# Fitting an antibody Fv to a colicin D domain

This site asks a binder to cover aliphatic side chains on a set of strands while satisfying the exposed backbone, hydroxyl groups and scattered charges around them. The target is a colicin D domain-containing protein from Haloferacaceae. All structures and binding effects described here are computed, not observed.

Target sequence: MGDRHRNSGASTPEKFKHASDFGVSGSWNKENKQKFKRALIDHITDSDTIVIDGTYHNKPVIHLFNTVTNNNVITSQSGEFISGWALSEDQKKHITTTGDL

Starting Fv: VH: DVQLQESGPSLVKPSQTLSLTCSVTGDSISIRFWSWIRKFPGNRLEYMGYVFQEDVTKYNPSLKSRISITRDTSKNQYYLDLNSVTTEDTATYYCANADLYYWGQGTLVTVSA VL: DIVLTQSPATLSVTPGNSVSLSCRASQSVGALLHWYQQKSHESPRLLIKYASTLESGIPSRFRGRGRGTRFRLSINSVETEDFGMYFCQQFRSEPRTFGGGTKLEIK

This is the structural model for those sequences.
Amino acid sequence: MGDRHRNSGASTPEKFKHASDFGVSGSWNKENKQKFKRALIDHITDSDTIVIDGTYHNKPVIHLFNTVTNNNVITSQSGEFISGWALSEDQKKHITTTGDL
Amino acid sequence: DVQLQESGPSLVKPSQTLSLTCSVTGDSISIRFWSWIRKFPGNRLEYMGYVFQEDVTKYNPSLKSRISITRDTSKNQYYLDLNSVTTEDTATYYCANADLYYWGQGTLVTVSA
Amino acid sequence: DIVLTQSPATLSVTPGNSVSLSCRASQSVGALLHWYQQKSHESPRLLIKYASTLESGIPSRFRGRGRGTRFRLSINSVETEDFGMYFCQQFRSEPRTFGGGTKLEIK
């Protein structure tokens, strides 16, 4: 089954590098990991976050894109966290016209 | 290949809970999100909400705390519970998959004393 | 909520003629708008995604255009199987909302 804590998939230091886009600053530690997890949950449940069924690196994924903040969270089709960051204007255009990044 | 089928009572009394089941074949409900939509008399459609992986849900605020969407991945089914119904909840209820590409056939639920 | 206003409410057309249906949003939805067809006694069917992308299996006589607040669905040379209801639906903001529909009927 693997590691299937979707909203907590930011448990690796590599994925934490984008935490500042979600309002979480500081080093990778227990406190800041929990803040990032909460920020991801807040992102997913935000009324301006939409679900886009698309691709990432040519693989099928789910994009959870906030149209106000321009933050995008990417999960596998099973909901496992892959990555997330504030999209550039070009990335925003691409995802909102094709669903692809 | 993907098929969705609604099931449940066609008649519910006011103040009761309306409970529907969507049975899915040809796709796993453990992936993507799965939603409920209803069509009122007069052809008005309302998006009710969805359930996503880890039981993350998002509901139309118009339904507030009356709505619950849950799933059972072992049965490949997901469910609608709508509490404290009134005659205004009379509608045809549809289940649908992510991006609303596949819809069930719809089931008319009448709320009447 | 983002309100989608469809016009006309009813559109009568002789088969072979072309039509255009309007959908206007109360605020910008970008290209995050889909079009659905619902024939009598059937479930809705996706026609156009992202305002202008034809869904697989949909005849090329259907065309979507628009961005922002103004959208149109065109049907060139309407066929008898095209009669029914047409809905636009936005997913720019939650909750997702539908337009009130346009009924396409035989003249």
């Amino acid at each position: 089954m693997g590691d299937r804590h979707r909203n907590s998939g930011a448990s690796t230091p590599e994925k934490f590098k984008h935490a500042s886009d979600f309002g979480v600053s500081g080093s990778w530690n227990k406190e800041n990991k929990q803040k990032f997890k909460r920020a991801l949950i807040d992102h997913i449940t935000d009324s301006d976050t939409i679900v886009i069924d698309g691709t990432y690196h040519n693989k099928p994924v789910i994009h959870l894109f906030n149209t106000v903040t321009n933050n995008n969270v990417i999960t596998s089709q099973s909901g496992e966290f892959i990555s997330g960051w504030a999209l550039s204007e070009d990335q925003k255009k691409h995802i909102t016209t094709t669903g692809d990044l | 290949d993907v098929q969705l089928q609604e099931s449940g009572p066609s008649l519910v009394k006011p103040s009761q809970t309306l409970s529907l089941t969507c049975s899915v074949t040809g796709d796993s409900i453990s992936i993507r999100f799965w939603s409920w939509i209803r069509k009122f008399p007069g052809n008005r459609l309302e998006y009710m909400g969805y359930v996503f992986q880890e039981d993350v849900t998002k509901y139309n605020p118009s339904l507030k705390s009356r709505i619950s969407i849950t799933r059972d991945t072992s049965k490949n089914q997901y469910y609608l519970d709508l509490n404290s119904v009134t005659t205004e909840d009379t509608a045809t209820y549809y289940c649908a998959n992510a991006d609303l590409y596949y819809w069930g056939q719809g089931t008319l639920v009448t709320v009447s004393a | 909520d983002i309100v989608l206003t469809q016009s006309p409410a009813t559109l009568s057309v002789t088969p072979g003629n072309s039509v255009s249906l309007s959908c206007r949003a109360s605020q910008s939805v970008g290209a995050l708008l889909h079009w659905y067809q619902q024939k009598s006694h059937e479930s809705p069917r996706l026609l156009i995604k992202y305002a202008s992308t034809l869904e697989s299996g949909i005849p090329s006589r259907f065309r979507g255009r628009g961005r922002g607040t103004r959208f149109r669905l065109s049907i060139n040379s309407v066929e008898t199987e095209d009669f029914g209801m047409y809905f636009c639906q936005q997913f720019r903001s939650e909750p997702r909302t539908f337009g009130g529909g346009t009924k396409l009927e035989i003249k």

Numbering is sequential along each chain. Binder residues are marked heavy or light, and each variant is compared with its parent, the best design so far.

## The heavy-chain loops and light position 92

The first variant combines heavy Q53E, heavy E54F and light R92L. In the parent, heavy Gln53 lies against target Arg6 and Gly79, heavy Glu54 grazes target Arg4, and light Arg92 hydrogen-bonds to target Thr67. The combination is predicted to diminish binding and is dropped. It yields no reliable complex, so the cause is unclear.

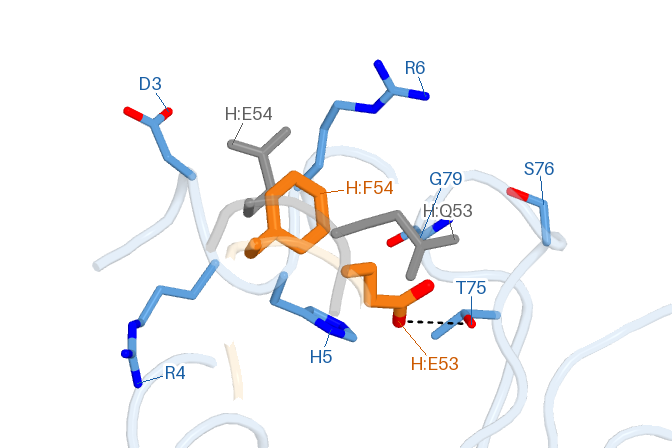
Heavy Q53E and E54F near target Arg4, Arg6 and Gly79, with old side chains gray, new ones orange and target residues blue. In every panel, a dashed line is a polar contact in that particular model; the text follows the consensus of the predictions, so the two can differ.

Heavy F33I replaces a ring that rests on target Val51. This variant is expected to be a stronger binder and becomes the parent. The isoleucine keeps the Val51 contact and adds target Ile62, suggesting that a branched aliphatic side chain fits this patch better than a flat ring.

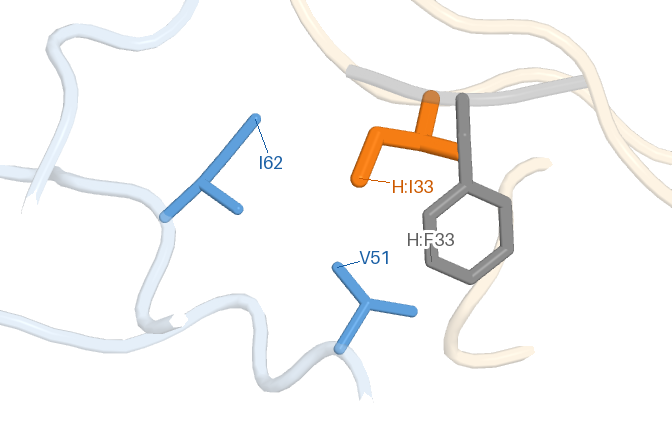
Heavy F33I beside target Val51 and Ile62.

Heavy F52R changes a ring lying on target Leu64, while light R92K shortens the partner of target Thr67. The calculation strongly disfavors the pair, and the parent stays. No dependable pose emerges, though placing a charge against leucine is a plausible cost.

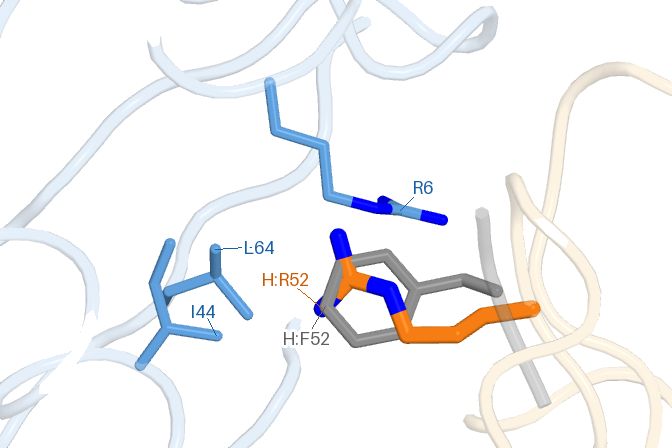
Heavy F52R with target Arg6, Ile44 and Leu64.

## The strand from target Thr49 to Asp53

Heavy I33F restores the ring at target Val51 and Ile62, heavy D99P removes an acid close to target Asp53, and light F91G deletes a side chain covering target Ile50. The result is expected to be a much weaker binder and is set aside. With no trustworthy structure, one can only infer that lost packing or an altered loop outweighs any relief of charge repulsion.

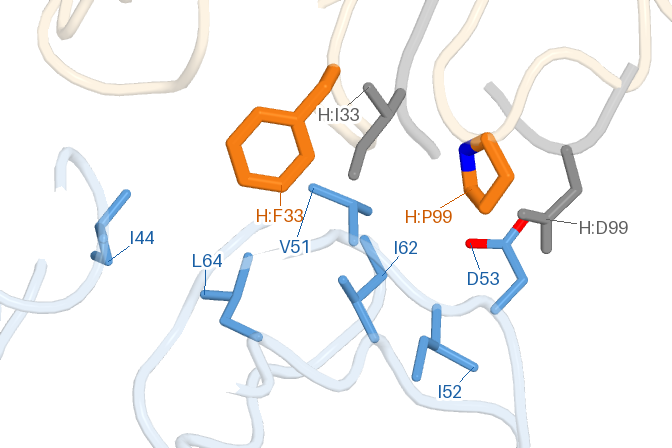
Heavy I33F and D99P near target Val51, Asp53 and Ile62.

Heavy I33R puts a charge at the same Val51 and Ile62 patch, and light E94F replaces an acid that brushes target Ser47 and Thr49. Together they are predicted to diminish binding sharply, so neither is kept. The binding mode is uncertain, but arginine probably suits this nonpolar patch poorly.

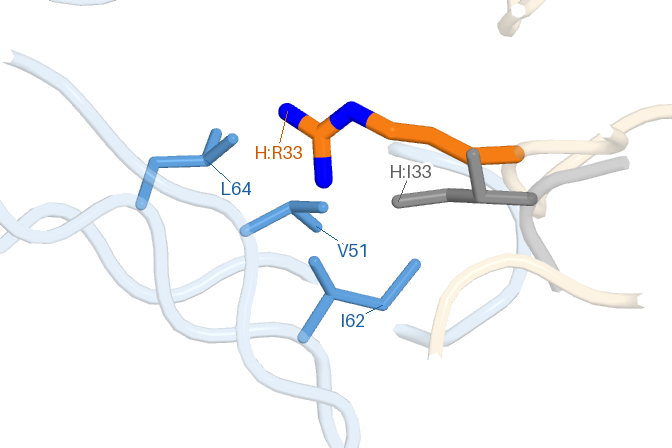
Heavy I33R, laid onto the parent's pose, with target Val51, Ile62 and Leu64.

Light F91S, made alone, swaps the ring on target Ile50 for a small polar group. It is disfavored by the calculation and discarded. The complex cannot be placed reliably, but the ring likely supplies nonpolar cover or supports its own loop.

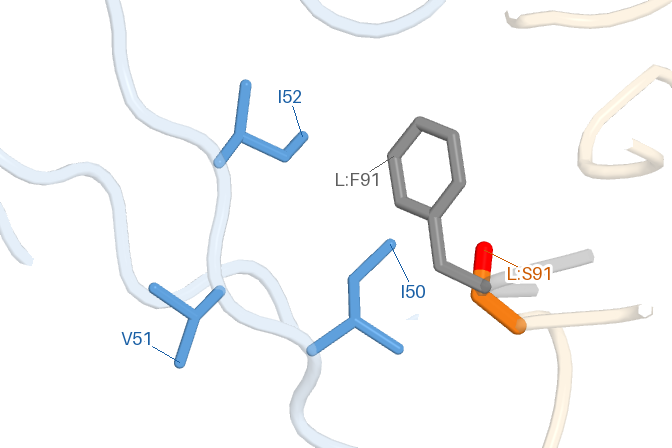
Light F91S beside target Ile50, Val51 and Ile52.

Light T53S, R92F and R96Y come together. Light Thr53 skims target Thr97, light Arg92 bonds to target Thr67, and light Arg96 donates a hydrogen bond to the backbone of target Val51. A much weaker binder is expected, and the parent stands. Losing the arginines' hydrogen bonds could explain this, although there is no firm pose to show it.

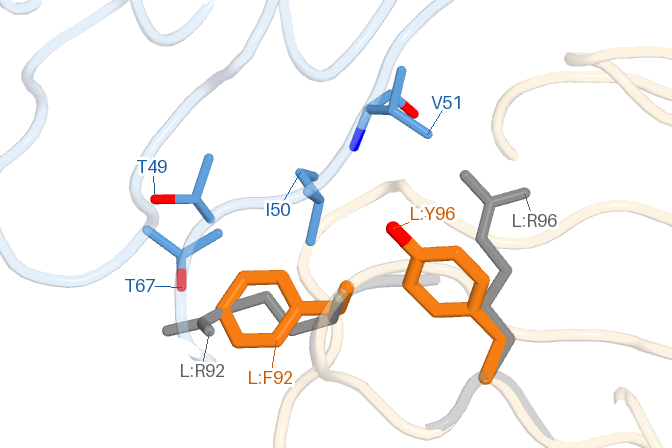
Light R92F and R96Y, laid onto the parent's pose, near target Ile50, Val51 and Thr67.

## The polar rim

Heavy Q53H, heavy E54D and light S93R alter two edges of the site. In the parent, heavy Gln53 rests on target Gly79, while heavy Glu54 and light Ser93 only just reach target Gly2 and Ile50, respectively. The set is predicted to boost binding and is carried forward. Heavy His53 covers target Ser78 and Gly79, and two salt bridges appear: heavy Asp54 with target Arg6, and light Arg93 with target Asp48. Charge pairing may contribute, but no single mutation can be credited.

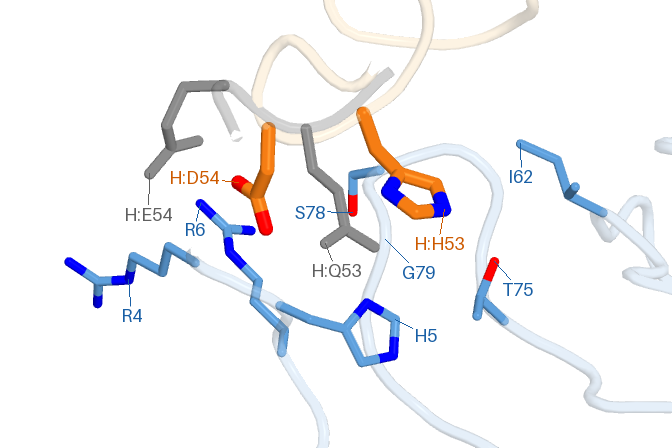
Heavy Q53H and E54D with target Arg6, Ser78 and Gly79.

Heavy A98V enlarges a residue with no lasting target contact, and light R92G removes the side chain bonded to target Thr67. The calculation favors this variant, which becomes the parent. Heavy Val98 grazes target Asp53, and light Gly92 grazes target Ile50 and Thr67. Target Thr96 loses its contact with light Tyr50 but gains a backbone hydrogen bond to light Ala31. The light chain may be settling differently, and the bond to Thr67 appears dispensable here.

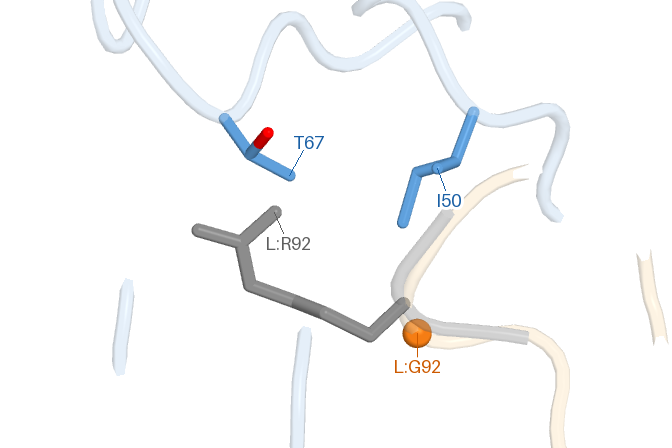
Light R92G near target Ile50 and Thr67.

## Light CDR3 and the target loop around Ser47

Heavy R32P is joined by light G30Q and E94R. Heavy Arg32 has only marginal contact with target Gln77, light Gly30 has no steady partner, and light Glu94 skims target Ser47 and Thr49 through Val51. The variant is strongly disfavored by the calculation and is not kept. Yet heavy Pro32 meets target Ile62 and Gln77, light Gln30 meets target Thr96, and light Arg94 bonds to the target backbone at Asp46, Ser47 and Thr49. Heavy Lys58 meanwhile trades its backbone bonds to target Ile44 and Thr49 for one to Thr45, so the new arginine may compete with it.

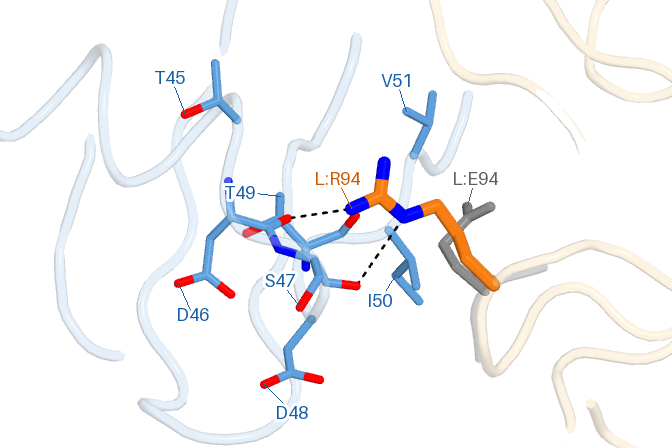
Light E94R beside target Asp46, Ser47 and Thr49.

Light F91S and P95N change a ring now loosely touching target Ile50 through Ile52 and a proline with no stable target contact. They are predicted to diminish binding and are dropped. The serine only grazes Ile50, and the asparagine finds no partner. Light Ala31 loses its bond to target Thr96 and heavy Asp54 its packing on target Arg6, hinting that this loop helps position the whole Fv.

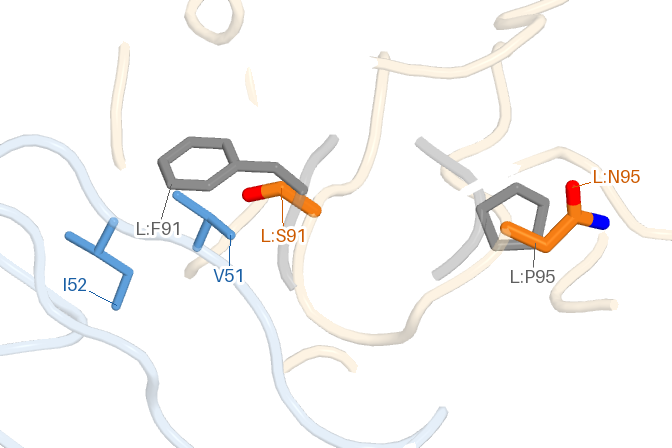
Light F91S and P95N with target Val51 and Ile52.

Heavy I31R replaces a side chain lying on target Gln77 and Ser78, while light E94R again changes the acid near target Ser47. This variant is expected to be a far weaker binder, leaving the parent in place. No credible pose is available to separate the two effects.

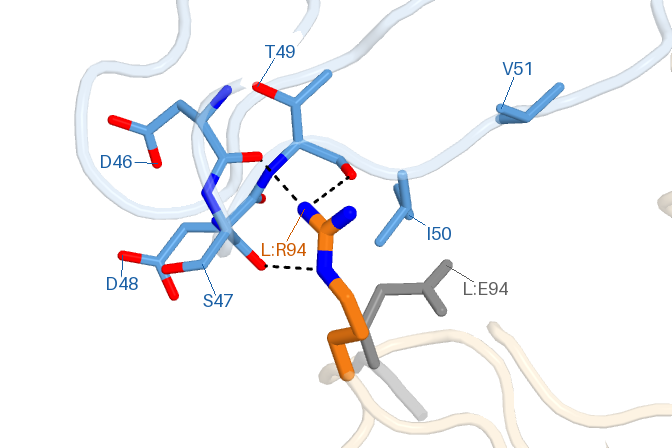
Light E94R near target Asp46 through Val51.

## Heavy CDR2 and the light-chain edges

Heavy D54Y comes with light F91S and E94R. Heavy Asp54 lies against target Asp3 and Arg6, and both light residues sit loosely along the strand around target Ile50. The calculation strongly disfavors the trio, and it is discarded. The structure is unresolved, though light F91S was already disfavored alone.

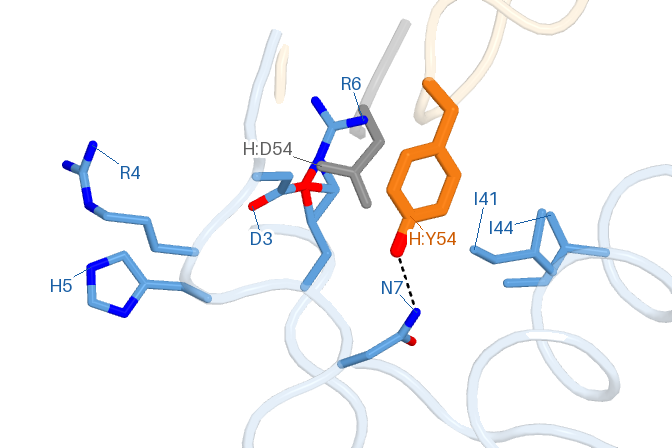
Heavy D54Y with target Asp3, His5 and Arg6.

Heavy D54Y is next paired with light G30Q, changing the same aspartate and a glycine that lacks a steady contact. This pair is predicted to boost binding and is adopted. Heavy Tyr54 lies on target His5 and Gly79, and light Gln30 on target Thr96, although light Ala31 loses its backbone bond there. Added packing at both edges may explain the gain. Both mutations appeared in disfavored variants, which suggests that their companions were responsible.

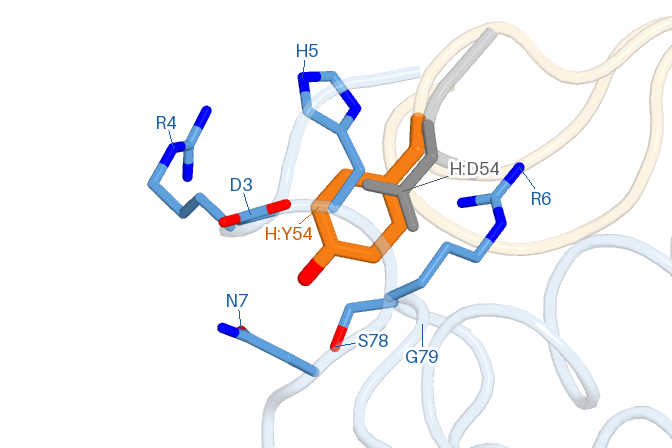
Heavy D54Y with target His5, Ser78 and Gly79.

Heavy F52M, heavy D55G and light E94R change, respectively, a ring on target Val51 and Leu64, an acid without a steady contact, and the acid near target Ser47. A weaker binder is expected, so the parent is retained. Heavy Met52 keeps only Leu64, and light Arg94 bonds to the Ser47 backbone. Heavy Lys58 again swaps target Thr49 for Thr45, consistent with competition, and heavy Arg32 loses its backbone bond to target Gln77.

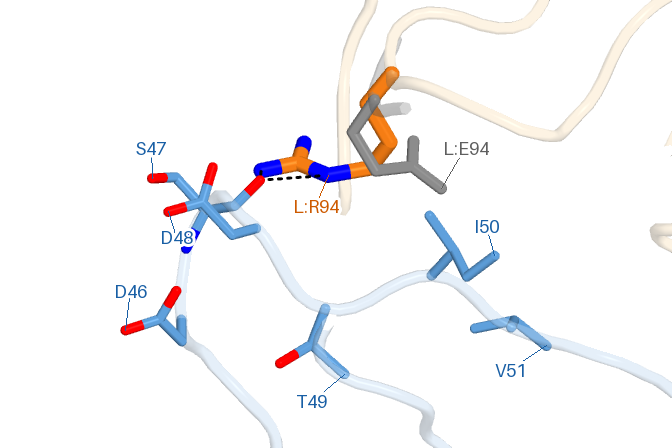
Light E94R beside target Ser47, Asp48 and Thr49.

## The assembled interface

The best design carries heavy F33I, Q53H, E54Y and A98V with light G30Q, R92G and S93R. It is expected to be a much stronger binder than the start, and its interface is modelled with confidence.

Its sequence: VH: DVQLQESGPSLVKPSQTLSLTCSVTGDSISIRIWSWIRKFPGNRLEYMGYVFHYDVTKYNPSLKSRISITRDTSKNQYYLDLNSVTTEDTATYYCANVDLYYWGQGTLVTVSA VL: DIVLTQSPATLSVTPGNSVSLSCRASQSVQALLHWYQQKSHESPRLLIKYASTLESGIPSRFRGRGRGTRFRLSINSVETEDFGMYFCQQFGREPRTFGGGTKLEIK

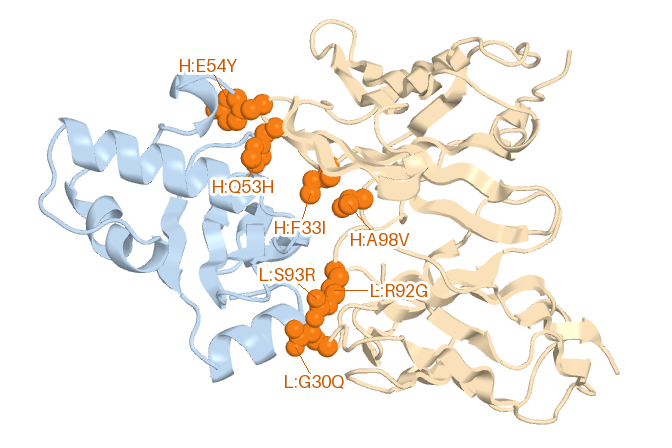
The whole complex, with the target pale blue, the binder pale orange and side chains that differ from the start as orange spheres.

The predictions favor a nonpolar center over target Val51, Ile62 and Leu64, with branched heavy Ile33 and aromatic heavy Tyr50 and Phe52. Beside it, long hydrogen-bond donors engage the target backbone: heavy Lys58 at Ile44, Asp46 and Thr49, and light Arg96 at Val51.

At one edge, heavy Ile31 and the backbone of heavy Arg32 meet target Gln77, heavy His53 bonds to target Thr75, and the heavy Tyr54 ring covers target His5. At the other, light Gln30, Leu32 and Tyr50 pack along target Thr96 through Gly99, while framework light Arg67 adds hydrogen bonds. Light position 92 needs no side chain.

The calculations argue against shrinking light Phe91. They also disfavor arginine at heavy positions 31, 33 and 52, and arginine or phenylalanine at light 94, though that evidence comes only from combined mutations. Heavy Asp99 still sits near the like-charged target Asp53, and its effect has not been isolated.